# Side-chain edits in a minibinder against lumazine synthase

The binder covered a loop and two adjoining helical segments of 6,7-dimethyl-8-ribityllumazine synthase from *Lactococcus lactis* subsp. *cremoris*, a surface of phenylalanines and isoleucines bordered by charged residues. All structures and binding outcomes described here were computed, and none was checked by experiment.

Target sequence: MTVFEGNLTTGNAKYGIVVARFNEFINAKLLAGALDALKRHGVQEEQIDIAWVPGAFEIPLIAQKMASSDKYDAIICLGTVIRGSTSHYDFVCSEVSKGIAHVSLNSNIPVMFGVLTTENIEQAIERSGTKAGNKGFEVAVGAIEMVDLMAKMS

Starting binder, 79 residues: GGEEEEEEEEREKYYRNLYYELKELVKRHLKKIKNEKKRKKYEEIAKNIKGDNWREKFLKLIALYQAIEARLMAEAAAQ

Here is the predicted structure of the unmutated complex.
């Protein structure tokens, strides 16, 4: 029986981060959490590229551009969609999640879904801070694990 | 008693800190608004935010922040 598990070891892996500007108060905290996770696991600043996009809907396109560049071992997508801030909440959430998954499967690298989808701003704050954890931190740790898992299976 | 009051004090500090953090972001975004009439309106709203506790004040500032964000996107699209 062979068991593949990713360790939280980073080596020379390169990470692309796509972060939405809309809901910047939340998304900046998600980015800080993701960077904190990467740095705590030994990732150097030169191993990280950050692209800011206008809103969550633009995330999949830039994730795809990063993935197709062959520069990155994983991509971390950060954004926030709050019900009631747009009449298209369900549509945006669906298109963003499907787009991010599509990029990952087509590029054969991890593309992490760090997009908060919440009923209100307070829920988003709780998932983007230290009080209830930070989704950006969580998905960055997941990216490290997935990069190592992919390497072990190659 | 004491445990409940301590938790309420911690919650008040939490929202107070969030409020001032957001206020700094609001100030930066307000400087970017091109329409002077809209900028002055938003500044007046920010100046007069009232509430019975820091959570109420924070939620009102969030509503203002979201309006400012939408305005900035509209002004960028008009360029």

The binder met the target through its first and third helices. Each round applied edits to the parent sequence, meaning the best design up to that point. Edits always refer to binder positions.

## The hydrophobic patch and its neighbors

Round 1 combined F58Y+M73G. Binder F58 had rested against target F25 and I125, and binder M73 against target F22. Predicted binding was much weaker, and the binder could not be placed with confidence. Glycine may have loosened the third helix while removing a contact, but the two edits were not separated.

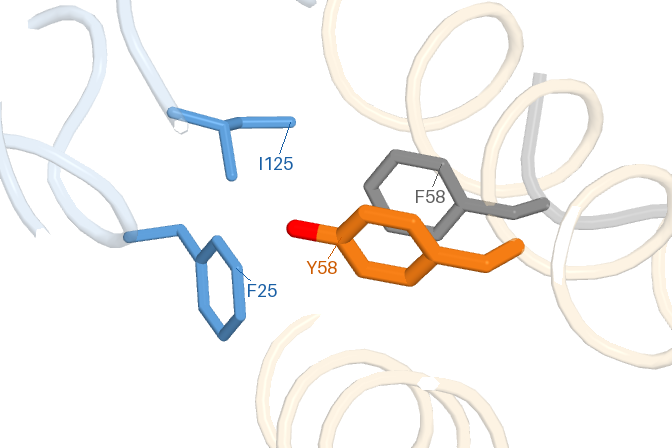
F58Y beside target F25 and I125, with the old side chain in gray, the new one in orange and target residues in blue. Each close-up shows one of several predicted models, with close polar atoms joined by dashes; the text goes by what most predictions agree on, which may be fewer bonds.

In round 2, F58Y+I62F changed the same phenylalanine along with binder I62, which lay against target I121. The pair weakened predicted binding. Binder F62 reached target F25, I26 and I121, while Y58 kept target F25 but lost I125. The two enlarged side chains may have fitted poorly together.

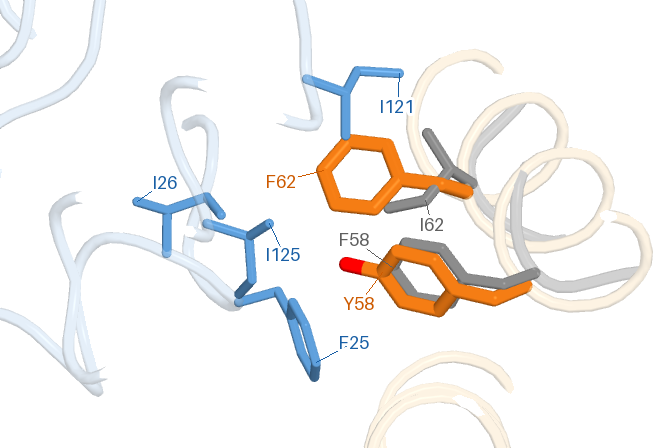
F58Y+I62F with target F25, I26, I121 and I125.

Round 3 introduced I62M+E69T+A70R. Binder I62 had touched target I121, and A70 had no stable partner. Binder E69 had leaned on target F22 and hydrogen-bonded to the backbone of N23 and E24. Binding was predicted to be far weaker. M62 added target I26, and both T69 and R70 met target F22, but the backbone bonds disappeared, as did the bond from binder H29 to target E24. Threonine was probably too short to anchor the binder there.

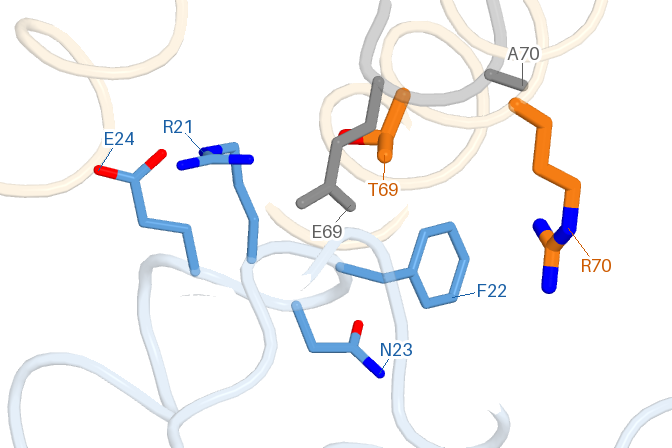
E69T+A70R alongside target R21, F22, N23 and E24.

The edits of round 4, F58E+I62K, replaced two residues that together covered target F25, I121 and I125. Much weaker predicted binding followed, with no reliable arrangement of the complex. Burying charged groups against these nonpolar side chains would likely cost hydration and return little.

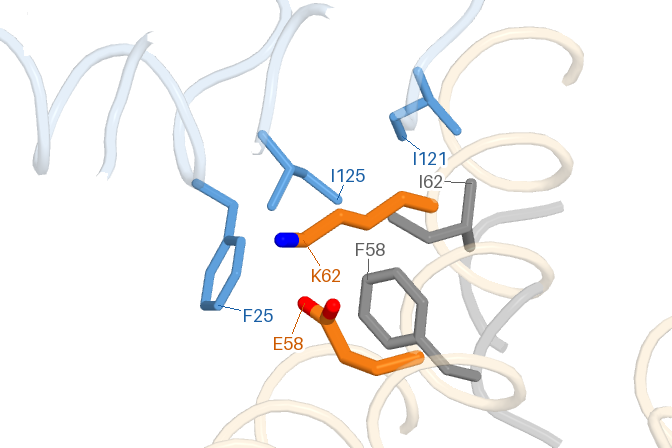
F58E+I62K facing target F25, I121 and I125.

## Contacts around target F25 and E122

Round 5 made E21D+L22P in the first helix. Both original residues touched target F25, and binder E21 also formed a salt bridge with target K29. Predicted binding became far weaker, and the binder's position was uncertain. Proline, which lacks the amide hydrogen needed for helical bonding, was the likelier cause.

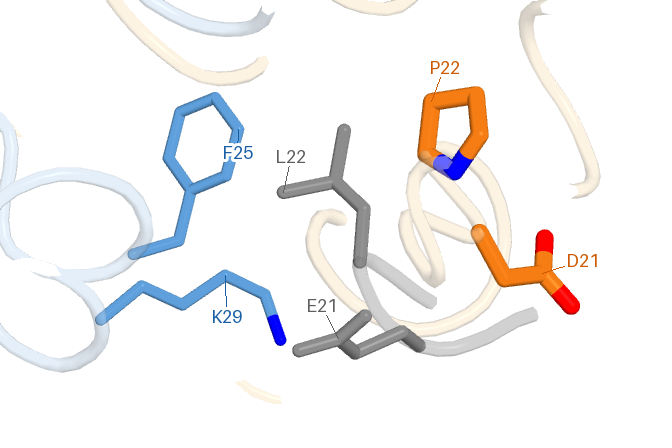
E21D+L22P near target F25 and K29.

Y65F+Q66I+E69M followed in round 6. Binder Y65 and E69 had hydrogen-bonded to the target backbone across N23 to F25 and lain against target F25 and F22, respectively. Binder Q66 had grazed target N23 and I82. The variant had much weaker predicted binding and no dependable placement. None of the replacements could reproduce those hydrogen bonds, suggesting that nonpolar contact alone was insufficient here.

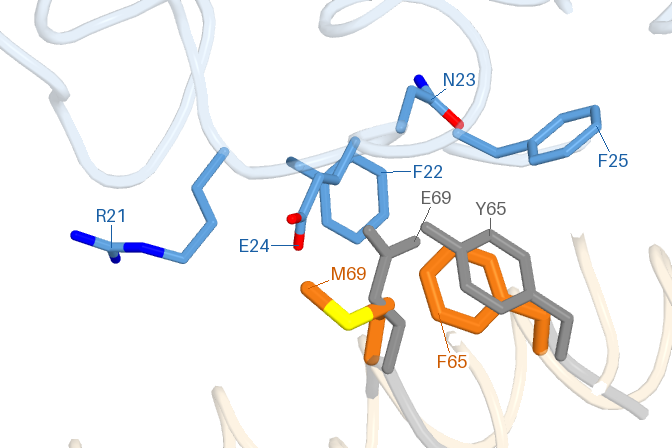
Y65F+E69M along target R21 through F25.

Round 7 tested L25W+Y65R. Binder L25 had contacted target E24 and F25, whose backbone was bonded to binder Y65. This combination left predicted binding far weaker. Both new residues met target F25, but the bonds from position 65 were gone, and binder L18 and F58 lost contact with that ring. The replacements may have disturbed the fit around it.

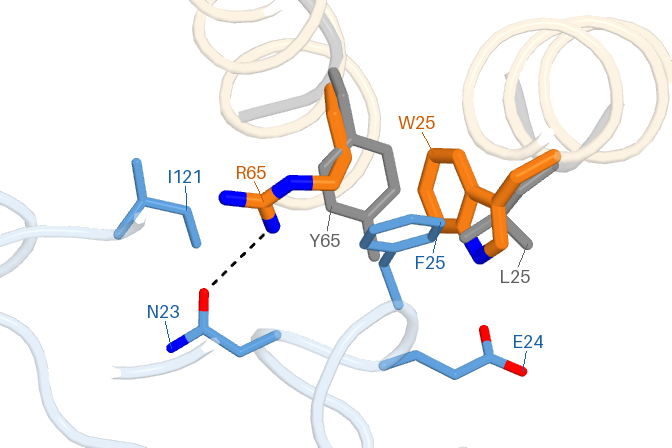
L25W+Y65R with target N23, E24, F25 and I121.

In round 8, Y15R+L22Y replaced a tyrosine hydrogen-bonded to target E122 and a leucine resting on target F25. Predicted binding was much weaker. No trustworthy complex emerged, so crowding of target F25 by the larger residue at binder position 22 remained only a possible explanation.

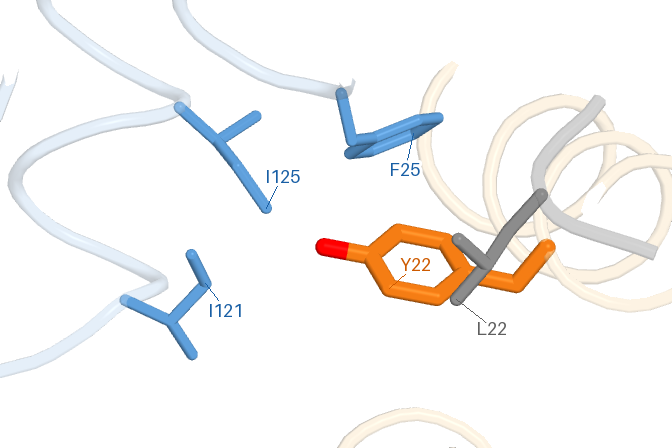
L22Y, superimposed on the earlier design's pose, with target F25, I121 and I125.

Round 9 applied Y14P+Y15K+L59V. Binder Y14 had brushed target I125, while binder Y15 and L59 both engaged target E122. The result was far weaker predicted binding, without a well-defined binding position. Proline may have distorted the first helix, although the other edits could also have contributed.

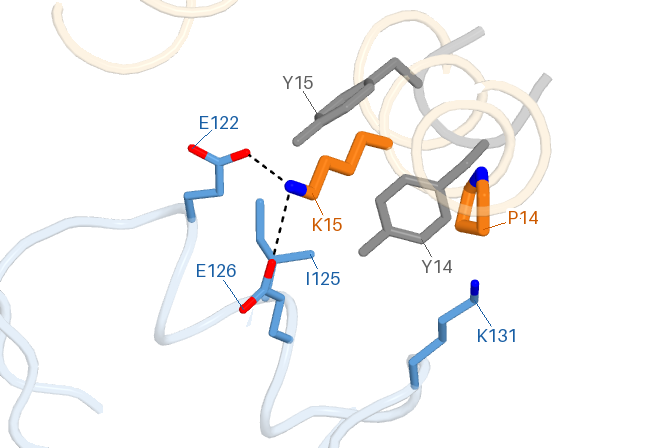
Y14P+Y15K near target E122, I125, E126 and K131.

## The face of the third helix

Round 10 paired Y65H+A70R, changing the tyrosine bonded to the backbone of target E24 and F25 and an alanine without a lasting contact. Predicted binding was stronger, and this variant became the parent sequence. Binder R70 lay against target F22, whereas H65 only skimmed target N23 to F25. Binder H29 gained packing against target E24, binder I62 reached target F25, and binder Q66 bonded to target N23. The smaller histidine may have let its neighbors settle closer while arginine covered more of the loop.

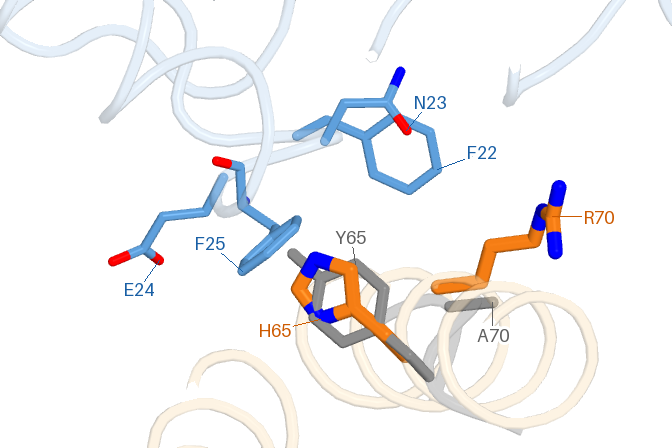
Y65H+A70R beside target F22, N23, E24 and F25.

Round 11 introduced R39K+I62M+A63K. Of the three original residues, only I62 consistently touched the target, at F25 and I121. The edits strengthened predicted binding, and all were carried forward. Binder M62 added target I26, and binder K63 and L59 both reached target I121. K39, in the second helix, made no stable contact. Broader coverage of the isoleucines plausibly explained the gain, though no edit was isolated.

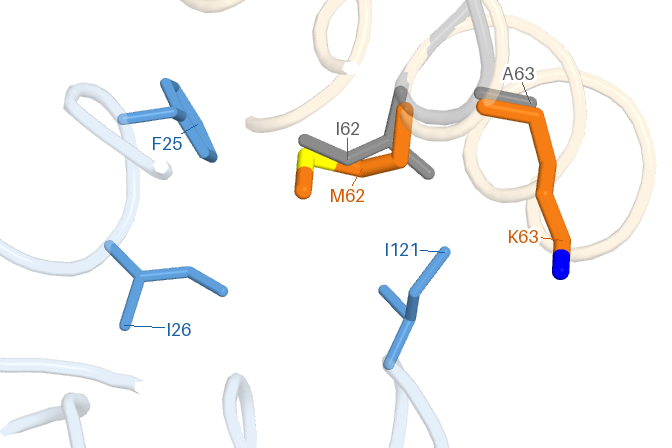
I62M+A63K with target F25, I26 and I121.

In round 12, M62Y+R70I replaced the methionine spanning target F25, I26 and I121 and the arginine on target F22. Stronger predicted binding made this the new parent sequence. Binder Y62 retained all three contacts and added a hydrogen bond to target N23. Binder I70 stayed against target F22, while binder K63 lost target I121. Tyrosine appeared to suit a nonpolar site with a polar edge, and isoleucine offered an uncharged partner for the phenylalanine.

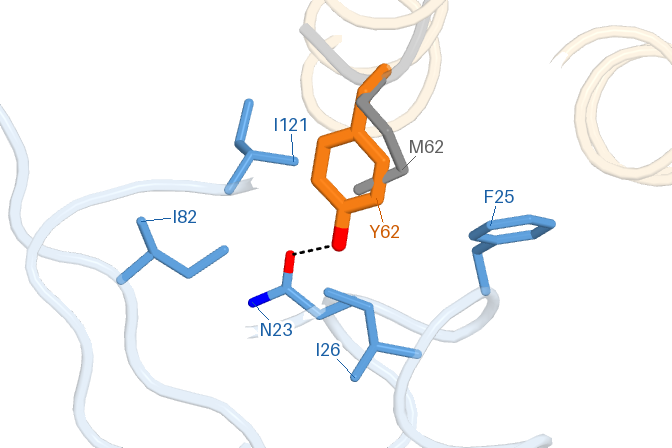
M62Y among target N23, F25, I26, I82 and I121.

Round 13 tested Y14W+Y62I+I70R. Binder Y14 had lightly touched target I125, Y62 had linked target N23 with the hydrophobic patch, and I70 had covered target F22. Binding was predicted to be much weaker. Although W14 met target I125 and T130, position 62 lost target N23 and I26, and binder L59 lost target I121. The added peripheral contact apparently could not offset these central losses.

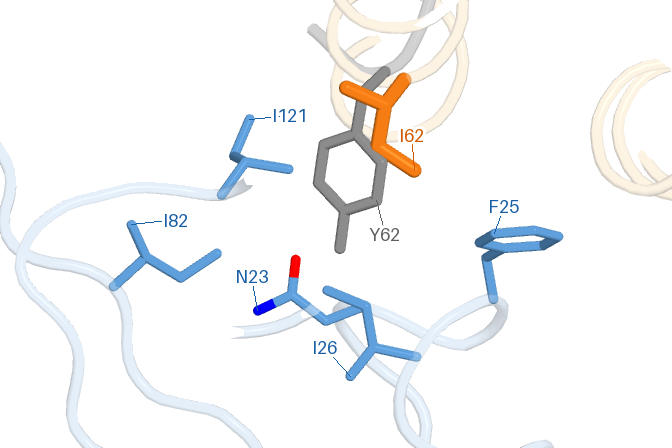
Y62I among target N23, F25, I26, I82 and I121.

## The target loop and the charged rim

Round 14 made E21D+E69Q. Binder E21 had touched target F25 and paired with K29. Binder E69 had held the target backbone beside F22, close to the like charge of target E24. Predicted binding was essentially unchanged, and the parent sequence was retained. D21 lost the salt bridge, while Q69 kept the existing contacts and added a backbone bond to target R21. That bond and reduced repulsion may have balanced the loss, or both edits may have mattered little.

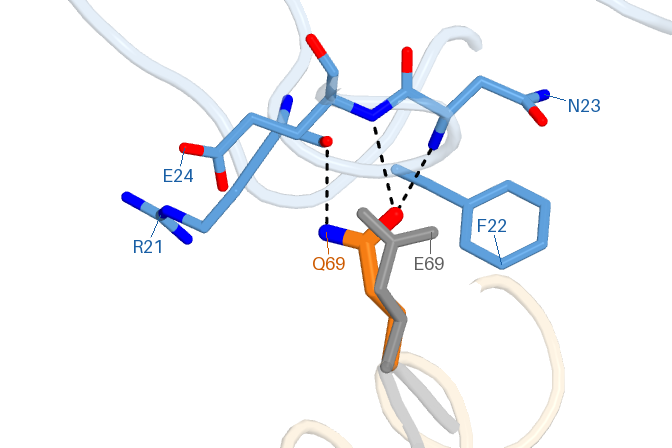
E69Q alongside target R21, F22, N23 and E24.

E21N+L22M+Q66R, in round 15, altered two residues on target F25 and the glutamine that touched target F22 and bonded to N23. Predicted binding came out weaker. Binder N21 and M22 still met target F25, but the bridge to target K29 was lost, and R66 made only glancing contacts. Losing the two polar interactions was a plausible cause.

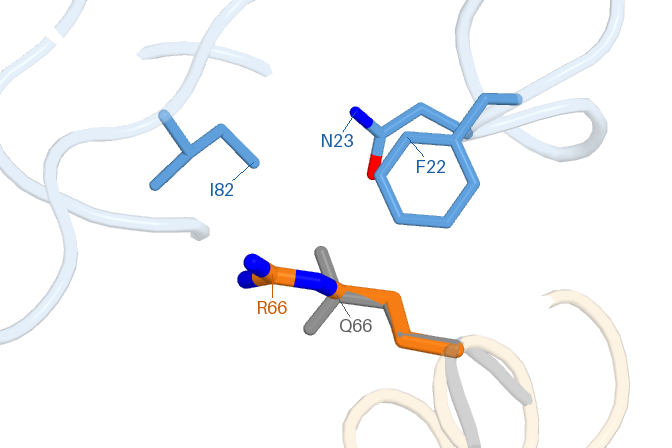
Q66R near target F22, N23 and I82.

Round 16 applied Y14T+L22S+Y62N. The original residues had, respectively, grazed target I125, touched target F25, and spanned target N23, F25, I26 and I121. These edits greatly weakened predicted binding. T14 had no stable partner, S22 still touched target F25, and N62 kept only target I121. Binder H65 also lost a bond to the target F25 backbone that was present in the parent sequence. The small polar residues probably left the patch poorly covered, despite some new packing elsewhere.

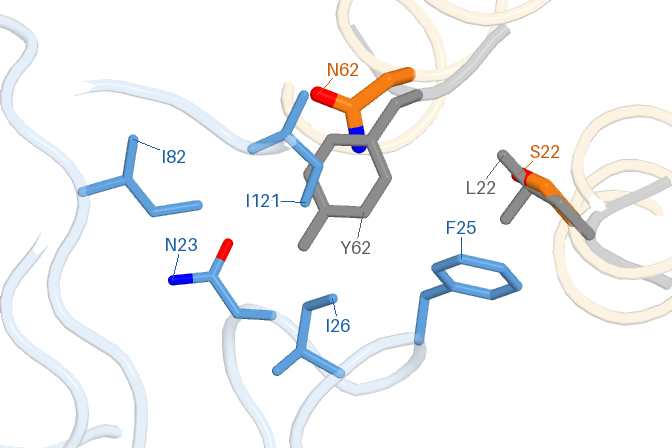
L22S+Y62N with target N23, F25, I26, I82 and I121.

In round 17, E21Q+L25R+E69D changed the salt-bridge partner of target K29, the leucine on target E24 and F25, and the glutamate bonded to the target backbone. Predicted binding was far weaker. Q21 hydrogen-bonded to target K29 and R25 formed a salt bridge with target E24, but D69 kept only its contact with target F22. Like threonine earlier, aspartate seemed too short to reach the backbone.

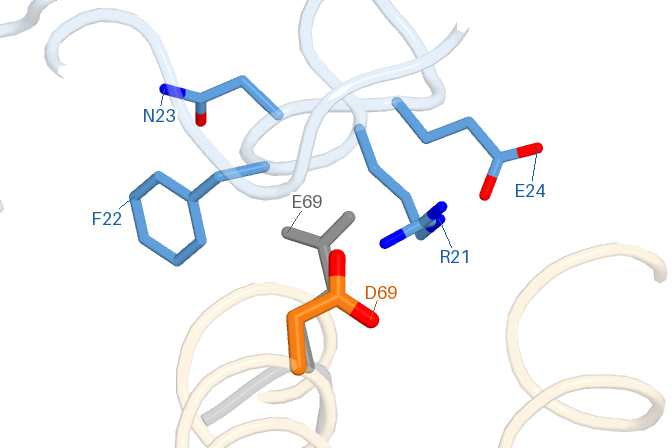
E69D alongside target R21, F22, N23 and E24.

Round 18 combined R55Q+F58Y+L59R. Binder R55 had formed a salt bridge with target E122, F58 had covered target F25 and I125, and L59 had touched target I121 and E122. Predicted binding stayed about level, so the edits were not kept. R59 took over the bridge and Q55 hydrogen-bonded to target E122, while binder Y15 lost its bond there. Y58 preserved both contacts and added target I121. The positive charge could apparently be supplied from either position.

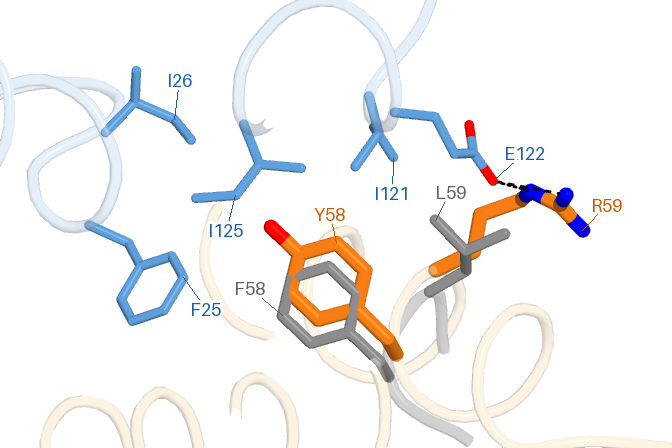
F58Y+L59R with target F25, I26, I121, E122 and I125.

## The interface as a whole

The best design came from round 12. It carried R39K+I62Y+A63K+Y65H+A70I relative to the start, and its predicted binding was much stronger.

Final binder: GGEEEEEEEEREKYYRNLYYELKELVKRHLKKIKNEKKKKKYEEIAKNIKGDNWREKFLKLYKLHQAIEIRLMAEAAAQ

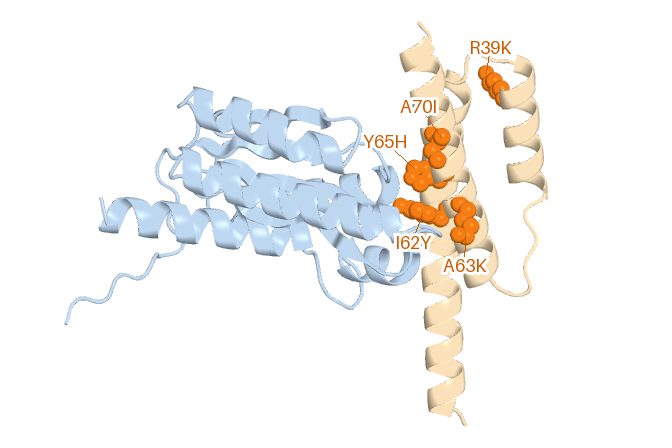
The final complex, with the target in pale blue, the binder in pale orange and side chains that differ from the start as orange spheres.

The predictions favored a nonpolar enclosure for target F25, built from binder L18, L22, L25 and F58. At binder position 62 they favored a large side chain reaching target F25, I26 and I121, with tyrosine also bonding to target N23. Along the target loop, the preferred binder combination was histidine at 65, glutamine at 66, isoleucine at 70 against target F22, and a polar residue at 69 long enough to bond to the backbone, either glutamate or glutamine. At the rim, target E122 accepted an arginine from binder position 55 or 59.

The predictions disfavored designs with proline or glycine in the contacting helices, charged or small polar residues over the hydrophobic patch, or a short or nonpolar side chain at binder position 69. Because every round combined edits, each of these preferences remained an inference.